DUF4325 domain-containing protein, Parcubacteria group: antibody Fv design notes

The target is a DUF4325 domain-containing protein from the Parcubacteria group.

Target sequence: MGKTFIFNKERRGFYERMFRGINFLNFMIIELKKFGLTLTSRDDGREALAAFKPSLNNVSEHETIEIHFSGVNTFSPSWGDEFITPLFQIFGERLILVDMNNLSVQATINLLERIHKIKFNVA

Starting antibody Fv, heavy then light variable domain: VH: QVQLQQSDAELVKPGASVKISCKASGYTFTISLLHWVKQKPEQGLEWIGYIYQRRGLAKYNEKFKGKATLTADKSSSTAYMQLNSLTSEDSAVYFCKMSDHAYWGQGTTLTVSS VL: DIVMTQSQKFMSTSLGNRVSVTCKASQNVMGFFAWFQQKPGQSPKTLIYSAEKRYSGVPDRFTGSGSGTDFTLTINNVQSEDLAEYFCQQSVFMSRTFGGGTKLEIK

Co-folded model of the target and the binder:
């Protein structure tokens, strides 16, 4: 079965379908585990952000966006730098990182903070 | 339209505590950062901290740790700032404001006088 | 802390002129930068956020420019209602800091 092959060629469409259910009147919450439990590919991180960006058009200038790390087993600087870093450049203090108990998540976020000389807002 | 309505001016004695309120009109209270800012005449503006009601998260300027305590009540959409151990240096106008936006409260004047 | 410096505390101009208010950050603030206007007896109001974006309802004669450490608020065609103090602010780190302010007088 061509699951891996089909997924790679259609991965942006897969990510886009995952975001269609975001409620117009609700808070923007991004559960990273929906992209996978091992988040290490730079290309996957870039594609995930590209698929997600249209959903940001409905977020008010006053509203926060939450990134939830619950369930993520591995989170690499490459994936994070393609997804988290650009979101911080858009939202700044309005970007809230939640459920960062996993050690690879903590290490990656700390590294991104050091490399980019920024400080993420962690709940 | 979102509005931030603050409590009335306070005149208090040194050593006392005061609690200033900021009532939000609108649904953005729980999903927005609400900041507190101090303004003294001729000394400009100082950021005190913020509260993010959805997560119960409060963050403080290091200068105001121990001086200020930020809380909120979801049911009334009201944020509170308590200032402790008041001195004349605490006499100022205190504003609440939404993050990076035009929604500033009207200000609460605090006068600490013996 | 990031120090925000507005080197001119006072500026004077005439109606219809163009003025520029400057603000310098002690380190890169990456466009997490805002301008506020405070008229006498009033609370501050946001003019510009994200260094260059006008807040809703702000006249287009107000423009923000700059990036990194050097930022400018330009007021074209100055009007009498522009009599105010103008503050810059950075918000890149959890320590938000303000400039000392620039008072604009109109002659």
């Amino acid at each position: 079965m061509g699951k891996t092959f089909i997924f790679n060629k259609e991965r942006r469409g897969f990510y886009e379908r995952m975001f269609r259910g975001i409620n117009f009147l609700n808070f923007m919450i991004i559960e990273l585990k929906k992209f996978g439990l091992t988040l290490t590919s730079r290309d996957d991180g870039r594609e995930a952000l590209a698929a997600f960006k249209p959903s940001l058009n409905n977020v008010s200038e006053h509203e926060t966006i939450e990134i939830h790390f619950s369930g993520v087993n591995t989170f690499s600087p490459s994936w994070g730098d393609e997804f988290i870093t650009p979101l911080f450049q858009i939202f700044g203090e309005r970007l809230i990182l939640v459920d960062m108990n996993n050690l690879s998540v903590q290490a990656t976020i700390n590294l991104l903070e050091r490399i980019h000389k920024i400080k993420f807002n962690v709940a | 339209q979102v509005q931030l309505q603050q409590s009335d001016a306070e005149l208090v004695k040194p050593g006392a505590s005061v609690k200033i309120s900021c009532k939000a009109s609108g649904y953005t209270f729980t999903i927005s950062l609400l900041h507190w800012v101090k303004q003294k005449p001729e000394q400009g503006l100082e950021w005190i901290g913020y509260i993010y009601q959805r997560r119960g998260l409060a963050k403080y300027n290091e200068k105001f740790k121990g001086k200020a305590t930020l809380t909120a009540d979801k049911s009334s959409s009201t944020a509170y700032m308590q200032l402790n151990s008041l001195t004349s240096e605490d006499s100022a106008v205190y504003f609440c404001k939404m993050s990076d936006h035009a929604y500033w409260g009207q200000g609460t004047t605090l006068t600490v006088s013996s | 802390d990031i120090v925000m410096t507005q080197s001119q505390k006072f500026m004077s101009t005439s109606l219809g002129n163009r003025v520029s208010v400057t603000c310098k950050a002690s380190q890169n603030v990456m466009g997490f930068f805002a301008w506020f206007q405070q008229k006498p007896g009033q609370s501050p109001k946001t003019l510009i956020y994200s260094a260059e974006k006008r807040y809703s309802g702000v006249p287009d004669r107000f423009t923000g420019s700059g990036s990194g450490t050097d930022f400018t608020l330009t007021i074209n065609n100055v009007q009498s209602e522009d009599l105010a103090e103008y503050f810059c602010q950075q918000s890149v780190f959890m320590s938000r800091t303000f400039g000392g302010g620039t008072k604009l007088e109109i002659k």

The structures shown here and every gain, loss or tie reported are computed estimates, not laboratory measurements.

The first step makes four swaps in the heavy chain's second CDR: Arg54Ile, Arg55Tyr, Leu57Met and Lys59Leu (residues are numbered sequentially along each chain). Together they are predicted to be highly damaging, so the parent sequence, meaning the best design so far, is unchanged. In the parent, heavy Arg54 lies against target Phe27 and forms a salt bridge with target Glu66. Heavy Arg55 also pairs with Glu66, hydrogen-bonds to target His68 and rests on Val98 and Ala123. Heavy Leu57 and Lys59 make only light contact with Asn121 and Val122. The variant's modelled pose is too uncertain to read new contacts from. A likely reason for the drop is that two positive charges facing an acidic residue are replaced by uncharged side chains, though the group cannot show which swap matters most.

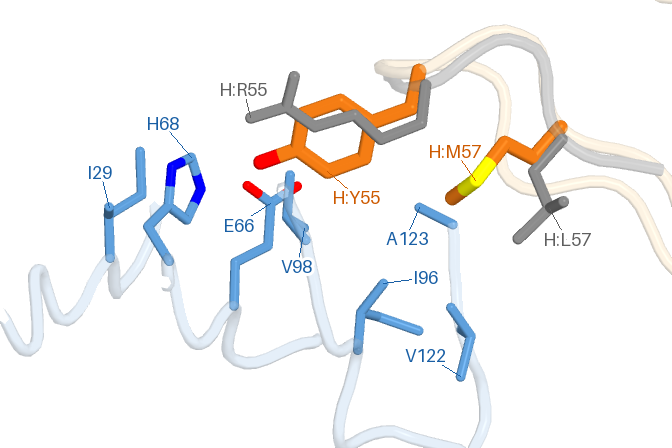
Heavy Arg55Tyr and Leu57Met laid onto the earlier design's pose, with old side chains in gray, new ones in orange and target residues including Glu66, His68, Val98 and Ala123 in blue. These views use one predicted model apiece and draw its polar contacts as dashes; the text counts only contacts that most of the models share.

Next come heavy Ser32Lys, Leu33Tyr and Asp100Asn with light Met30Ile. Predicted binding is far weaker, and the parent sequence stays. Before the change, heavy Ser32 hydrogen-bonds to the backbone of target His62, heavy Leu33 fits against Thr64 and Glu93, and light Met30 covers Ile118. Heavy Asp100 sits near Glu93, an unfavorable pairing of like charges that Asn would relieve, so that swap is not an obvious culprit. Again the variant has no dependable pose. Tyr is much larger than Leu and may not fit at position 33, but this remains a guess among four changes.

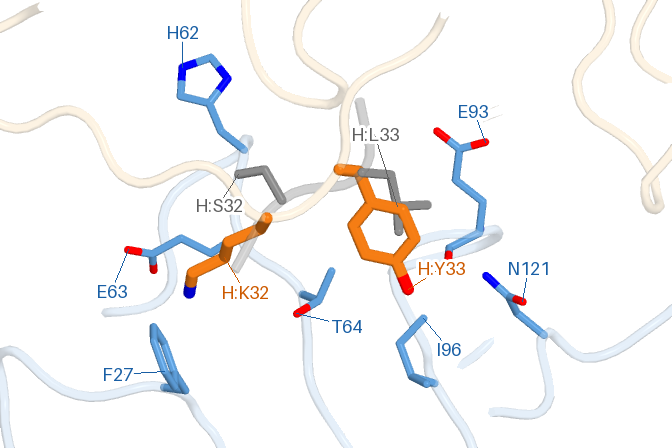
Heavy Leu33Tyr and Ser32Lys laid onto the earlier design's pose, near target His62, Glu63, Thr64 and Glu93.

A single swap follows in the third heavy CDR, His101Gly. It is predicted to be beneficial, and Gly101 is carried forward into the parent sequence. The contacts do not explain why. The His side chain hydrogen-bonds to the backbone of target Glu61 and lies against that residue, while Gly has no lasting contact with the target. Light Tyr49 also loses its hydrogen bond to Glu61 and its packing there. The gain therefore comes despite fewer visible contacts, and its source is left open.

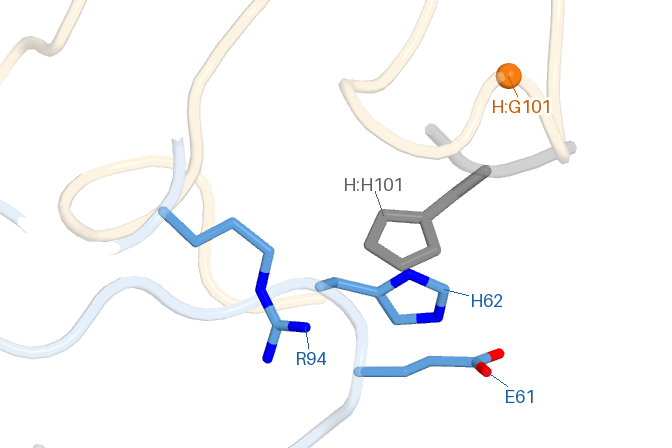
Heavy His101Gly, with target Glu61, His62 and Arg94.

The following step pairs heavy Arg55Asn with light Phe32Lys. The result is inferior by the score, by a large margin, and neither swap is kept. Heavy Arg55 gives up its salt bridge with Glu66 and its hydrogen bond to His68, and Asn55 makes only slight contact with Ala123. Light Phe32, which lies on target Phe88, Gln89 and Gly92, becomes a Lys that hydrogen-bonds to the backbone of Gln89. Heavy Tyr52 gains packing on Glu66 and light Tyr49 on Glu61, which evidently does not compensate. Asn is shorter than Arg and uncharged, so it cannot replace the salt bridge; that probably contributes, but the share due to Lys32 is unknown.

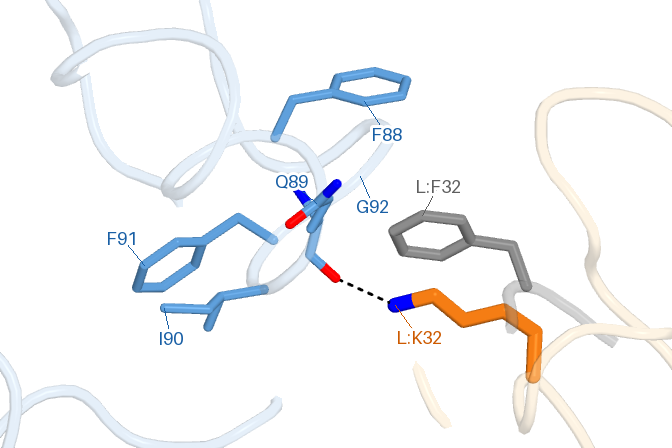
Light Phe32Lys, with target Phe88, Gln89, Ile90, Phe91 and Gly92.

Heavy Leu33Lys is tried alone, and it is predicted to be strongly deleterious. The parent sequence keeps Leu33. On paper the Lys looks well placed: it packs on Thr64, Glu93 and Ile96, forms a salt bridge with Glu93 and hydrogen-bonds to that residue's backbone. Heavy His35, however, loses its own hydrogen bond to Glu93. Small packing gains by heavy Ser32 on His62 and light Phe93 on Phe88 do not rescue the design. One plausible reading is that a charged side chain pays a cost for losing water here that the greasy Leu does not. More contacts do not guarantee a better design.

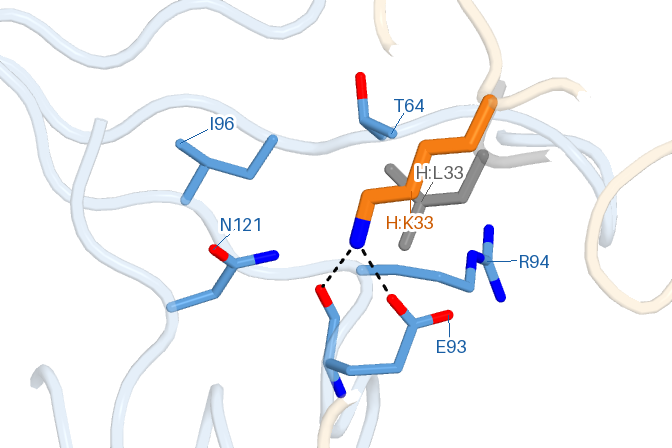
Heavy Leu33Lys, with target Thr64, Glu93, Arg94, Ile96 and Asn121.

Four swaps are then combined: heavy Leu33Met and Asp100Lys, light Phe32His and Val92Ile. The set is predicted to diminish binding, and none of it is adopted. Met33 keeps the packing on Thr64 and Glu93. Light His32 exchanges broad contact with Phe88, Gln89 and Gly92 for a hydrogen bond to the backbone of Phe88, while Ile92 stays on Phe88 and adds Ile118. Light Tyr49 regains its contacts with Glu61, and light Phe93 reaches Lys119. The clearest liability is heavy Lys100, which places a positive charge near target Arg94; repulsion there may be part of the loss.

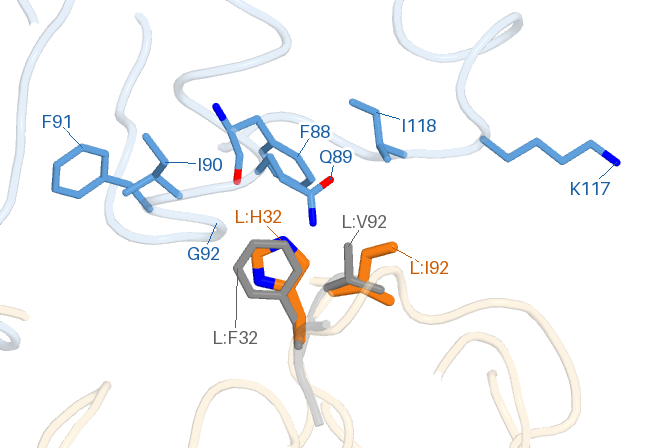
Light Phe32His and Val92Ile, with target Phe88, Gln89, Gly92, Lys117 and Ile118.

Another group of four lies entirely in the heavy chain: Tyr27Ser, Ile31Thr, Tyr52Thr and Asp100Leu. Predicted binding is much weaker, and the parent sequence stands. Tyr27 packs on target His62, but Ser27 has no steady contact. Tyr52 hydrogen-bonds to Thr64 and Glu66 and packs on Thr64 and Ile96; Thr52 loses all of this. Thr31 keeps one backbone-to-backbone hydrogen bond with Thr64 but gives up a second backbone bond and the packing on Phe27 and Glu63, touching Met28 instead. Leu100 gains packing on Glu61 and Arg94, while heavy Met98 leaves His62. The simplest inference is that small side chains cannot span the space the two Tyr residues fill.

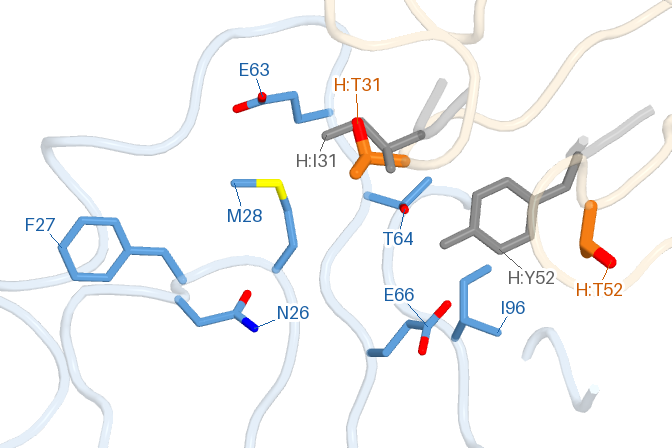
Heavy Ile31Thr and Tyr52Thr, with target Phe27, Met28, Glu63, Thr64, Glu66 and Ile96.

Heavy Ser99Thr is predicted to be neutral, so the parent sequence retains Ser99. Both residues hydrogen-bond to target Glu93, and Thr adds packing on Glu93 and Arg94. Thr is only slightly larger and keeps the hydroxyl group, which fits the lack of change.

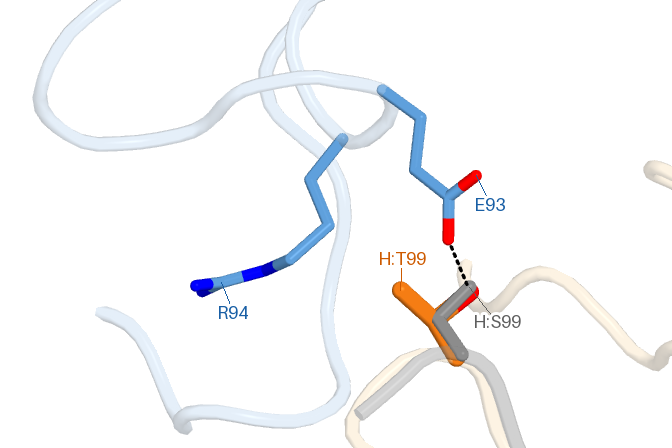
Heavy Ser99Thr, with target Glu93 and Arg94.

Heavy Thr28Val and Arg55Lys are tested together. The pair is inferior by the score, and both are left behind. Val28 packs on His62, where Thr28 had only slight contact with Glu63. Lys55 still lies on Glu66, Val98 and Ala123, but the salt bridge with Glu66 and the hydrogen bond to His68 are gone. Heavy Asp100 and light Tyr49 both gain packing on Glu61. Since Lys is also positive, charge alone may not be enough at position 55, although Val28 could share the blame.

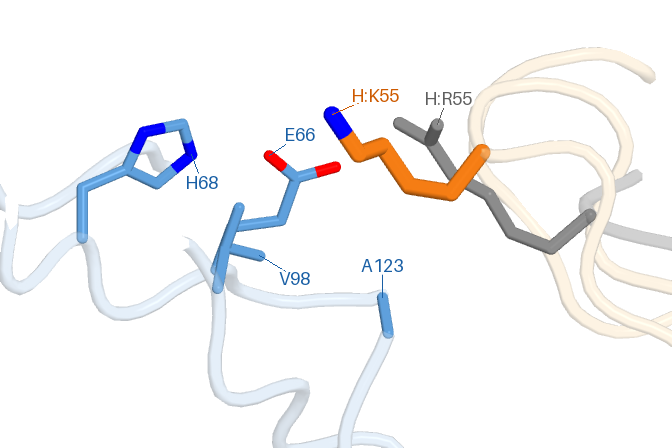
Heavy Arg55Lys, with target Glu66, His68, Val98 and Ala123.

The next step joins heavy Ile31His to three swaps in the third light CDR: Phe93Gln, Met94His and Arg96Tyr. Predicted binding is stronger, and all four enter the parent sequence. His31 keeps the packing on Phe27 and both backbone hydrogen bonds to Thr64, losing only Glu63. Light Gln93 hydrogen-bonds to the backbone of Lys117 and packs on Ile118 and Lys119. Light His94 packs on Lys119 and hydrogen-bonds to Asn121, which Met94 scarcely reached. Tyr96 stays against Glu93 without Arg96's salt bridge. Elsewhere, heavy Tyr50 gains packing on Asn121, while heavy Ser32 loses its bond to His62 and heavy Arg55 its packing on Val98. The new polar contacts of the light chain may help, but the four effects cannot be separated.

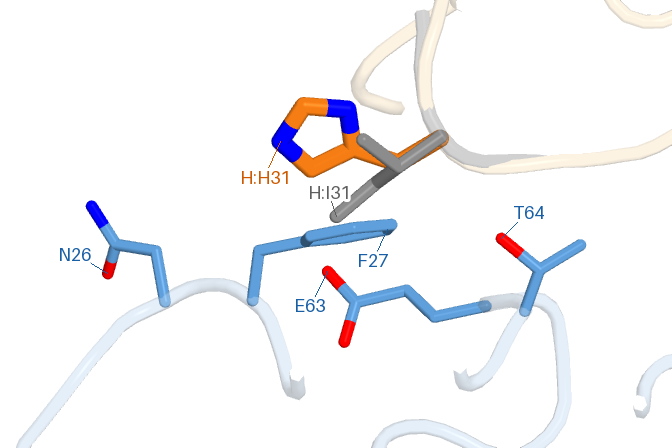
Heavy Ile31His, with target Asn26, Phe27, Glu63 and Thr64.

Light Tyr55Thr is predicted to be tolerated, with essentially no change, and the parent sequence keeps Tyr55. The Tyr hydrogen-bonds to target Glu61; Thr55 has no steady contact. That bond at the edge of the light chain's footprint seems to be worth little in the prediction.

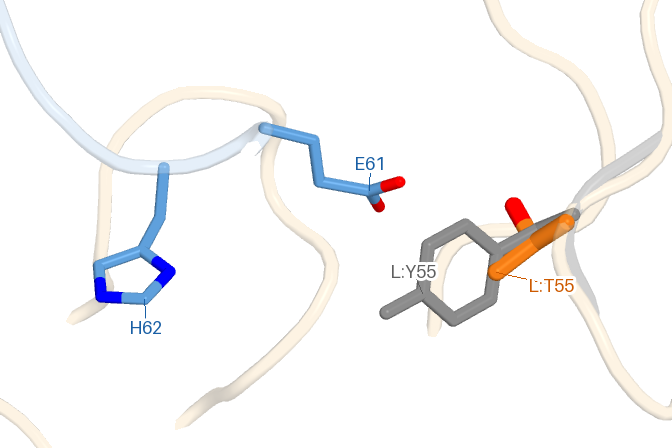
Light Tyr55Thr, with target Glu61 and His62.

At heavy position 99, Ser99Tyr is predicted to be damaging, and Ser99 remains. Tyr99 packs on Glu93 and Arg94, more than Ser99 manages in this parent. In exchange, heavy Met98 leaves His62 and heavy Asp100 loses its salt bridge with Arg94, along with its strained closeness to Glu93. The bulky ring probably disturbs its neighbors in the loop, a problem the smaller Thr did not cause.

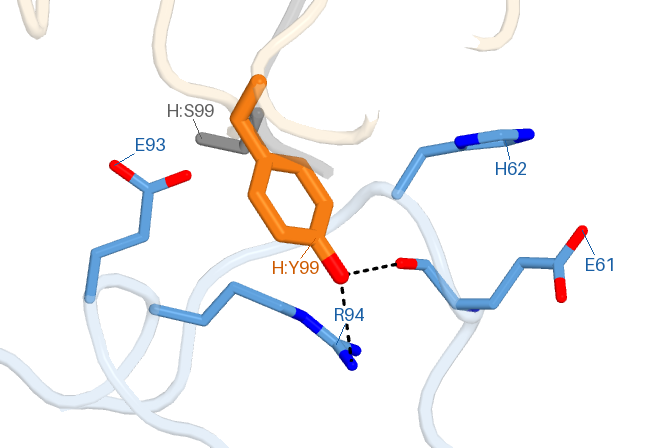
Heavy Ser99Tyr, with target Glu61, His62, Glu93 and Arg94.

Heavy Ser32Leu is combined with light Tyr96Arg, and the pair is predicted to diminish binding. The parent sequence is retained. Leu32 packs on His62, and Arg96 restores the salt bridge with Glu93. Heavy Arg54, Arg55 and Ser99 also gain packing, on Glu66, Val98 and Arg94 respectively. Against this, heavy Tyr50 loses packing on Asn121, heavy Leu57 leaves Ala123, and light Gln93 loses its hydrogen bond to the backbone of Lys117. These losses may outweigh the regained charge pair, but the contacts do not settle which swap is at fault.

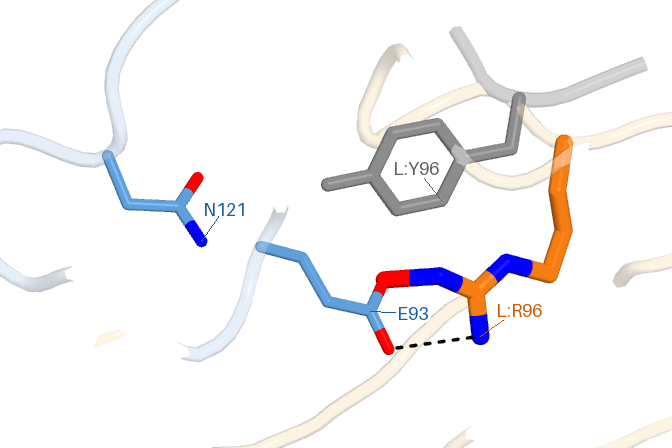
Light Tyr96Arg, with target Glu93 and Asn121.

Heavy Leu57Arg and light Phe32Gln come next. Together they are predicted to boost binding, and both join the parent sequence. Arg57 packs on Ala123 just as Leu57 did. Gln32 keeps contact with Phe88 and Gly92 and hydrogen-bonds to the backbone of Phe88 and Gln89, which Phe could not do through its side chain. Heavy Arg54 gains packing on Glu66, heavy Ser99 on Arg94 and light Tyr49 on Glu61, while light Gln93 leaves Lys119. An uncharged polar side chain that both packs and bonds plausibly suits this spot, though Arg57 may deserve some of the credit.

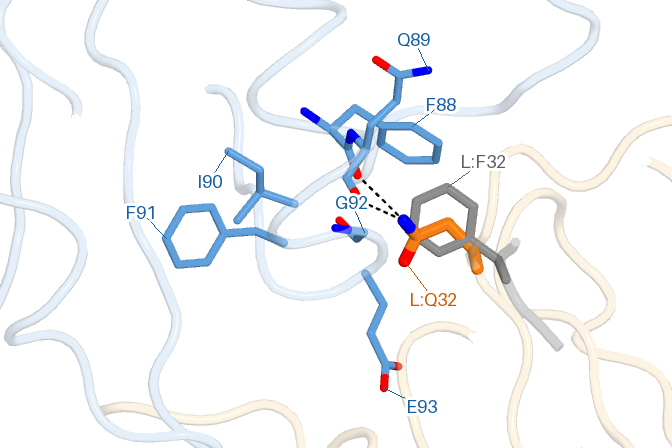
Light Phe32Gln, with target Phe88, Gln89, Gly92 and Glu93.

Light Tyr96Leu, made alone, leaves the prediction about level, and Tyr96 stays. Tyr96 packs on Glu93 and hydrogen-bonds to Asn121; Leu96 only grazes Glu93. Heavy Arg55 loses its salt bridge with Glu66 and its bond to His68 but packs on Glu66, and light Gln93 loses packing on Lys117. Why these losses cost so little is not clear from the contacts.

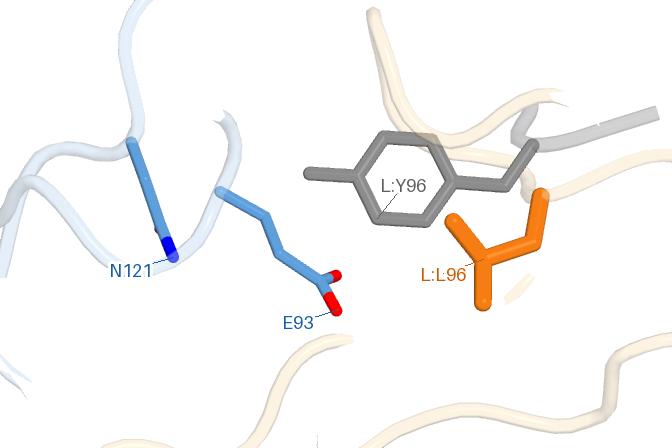
Light Tyr96Leu, with target Glu93 and Asn121.

The best design overall is therefore the parent sequence left by the Leu57Arg and Phe32Gln step. It carries heavy Ile31His, Leu57Arg and His101Gly, and light Phe32Gln, Phe93Gln, Met94His and Arg96Tyr. It is predicted to bind far more strongly than the starting antibody.

Best design, heavy then light variable domain: VH: QVQLQQSDAELVKPGASVKISCKASGYTFTHSLLHWVKQKPEQGLEWIGYIYQRRGRAKYNEKFKGKATLTADKSSSTAYMQLNSLTSEDSAVYFCKMSDGAYWGQGTTLTVSS VL: DIVMTQSQKFMSTSLGNRVSVTCKASQNVMGQFAWFQQKPGQSPKTLIYSAEKRYSGVPDRFTGSGSGTDFTLTINNVQSEDLAEYFCQQSVQHSYTFGGGTKLEIK

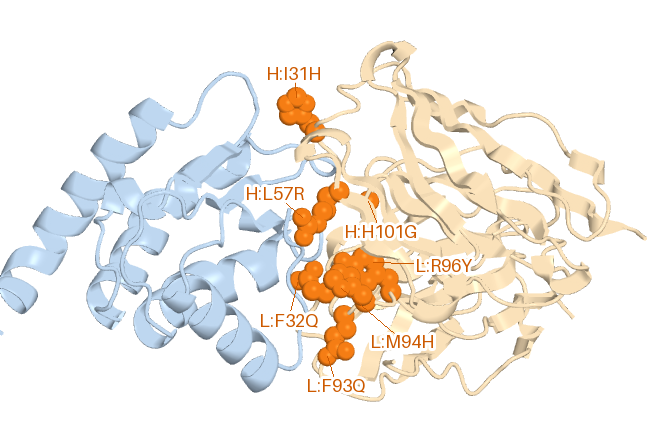
The whole final complex, with the target in pale blue, the antibody in pale orange and the side chains that differ from the start as orange spheres.

For this target, the predictions favor a heavy chain that sets Arg54 and Arg55 against acidic Glu66, with Arg55 also reaching His68. Every replacement tried at 55 (Tyr, Asn, Lys) fell in a weaker design, but always beside other swaps, and the last step broke Arg55's bonds at little cost. Position 33 favors Leu against Thr64, Glu93 and Ile96: Lys fails alone, while Tyr and Met fail only in groups. Tyr52 appears worth keeping for its reach to Thr64, Glu66 and Ile96. At 31, His belongs to a favorable group and Thr to a poor one. In the third heavy CDR, position 99 wants a small hydroxyl side chain, not Tyr, and position 101 favors Gly over His. A positive charge at 100, close to Arg94, looks risky.

On the light chain, uncharged polar side chains at 32 and 93 can bond to the target's backbone around Phe88, Gln89 and Lys117, and His94 can reach Asn121. These came in favorable groups, so their separate worth is unproven; Lys and His at 32 appeared only in weaker ones. Positions 55 and 96 look more forgiving, since Thr55 and Leu96 each change little. The broader caution is to avoid trading well-fitted side chains for extra contacts or charge pairs alone, as Lys33 shows most clearly.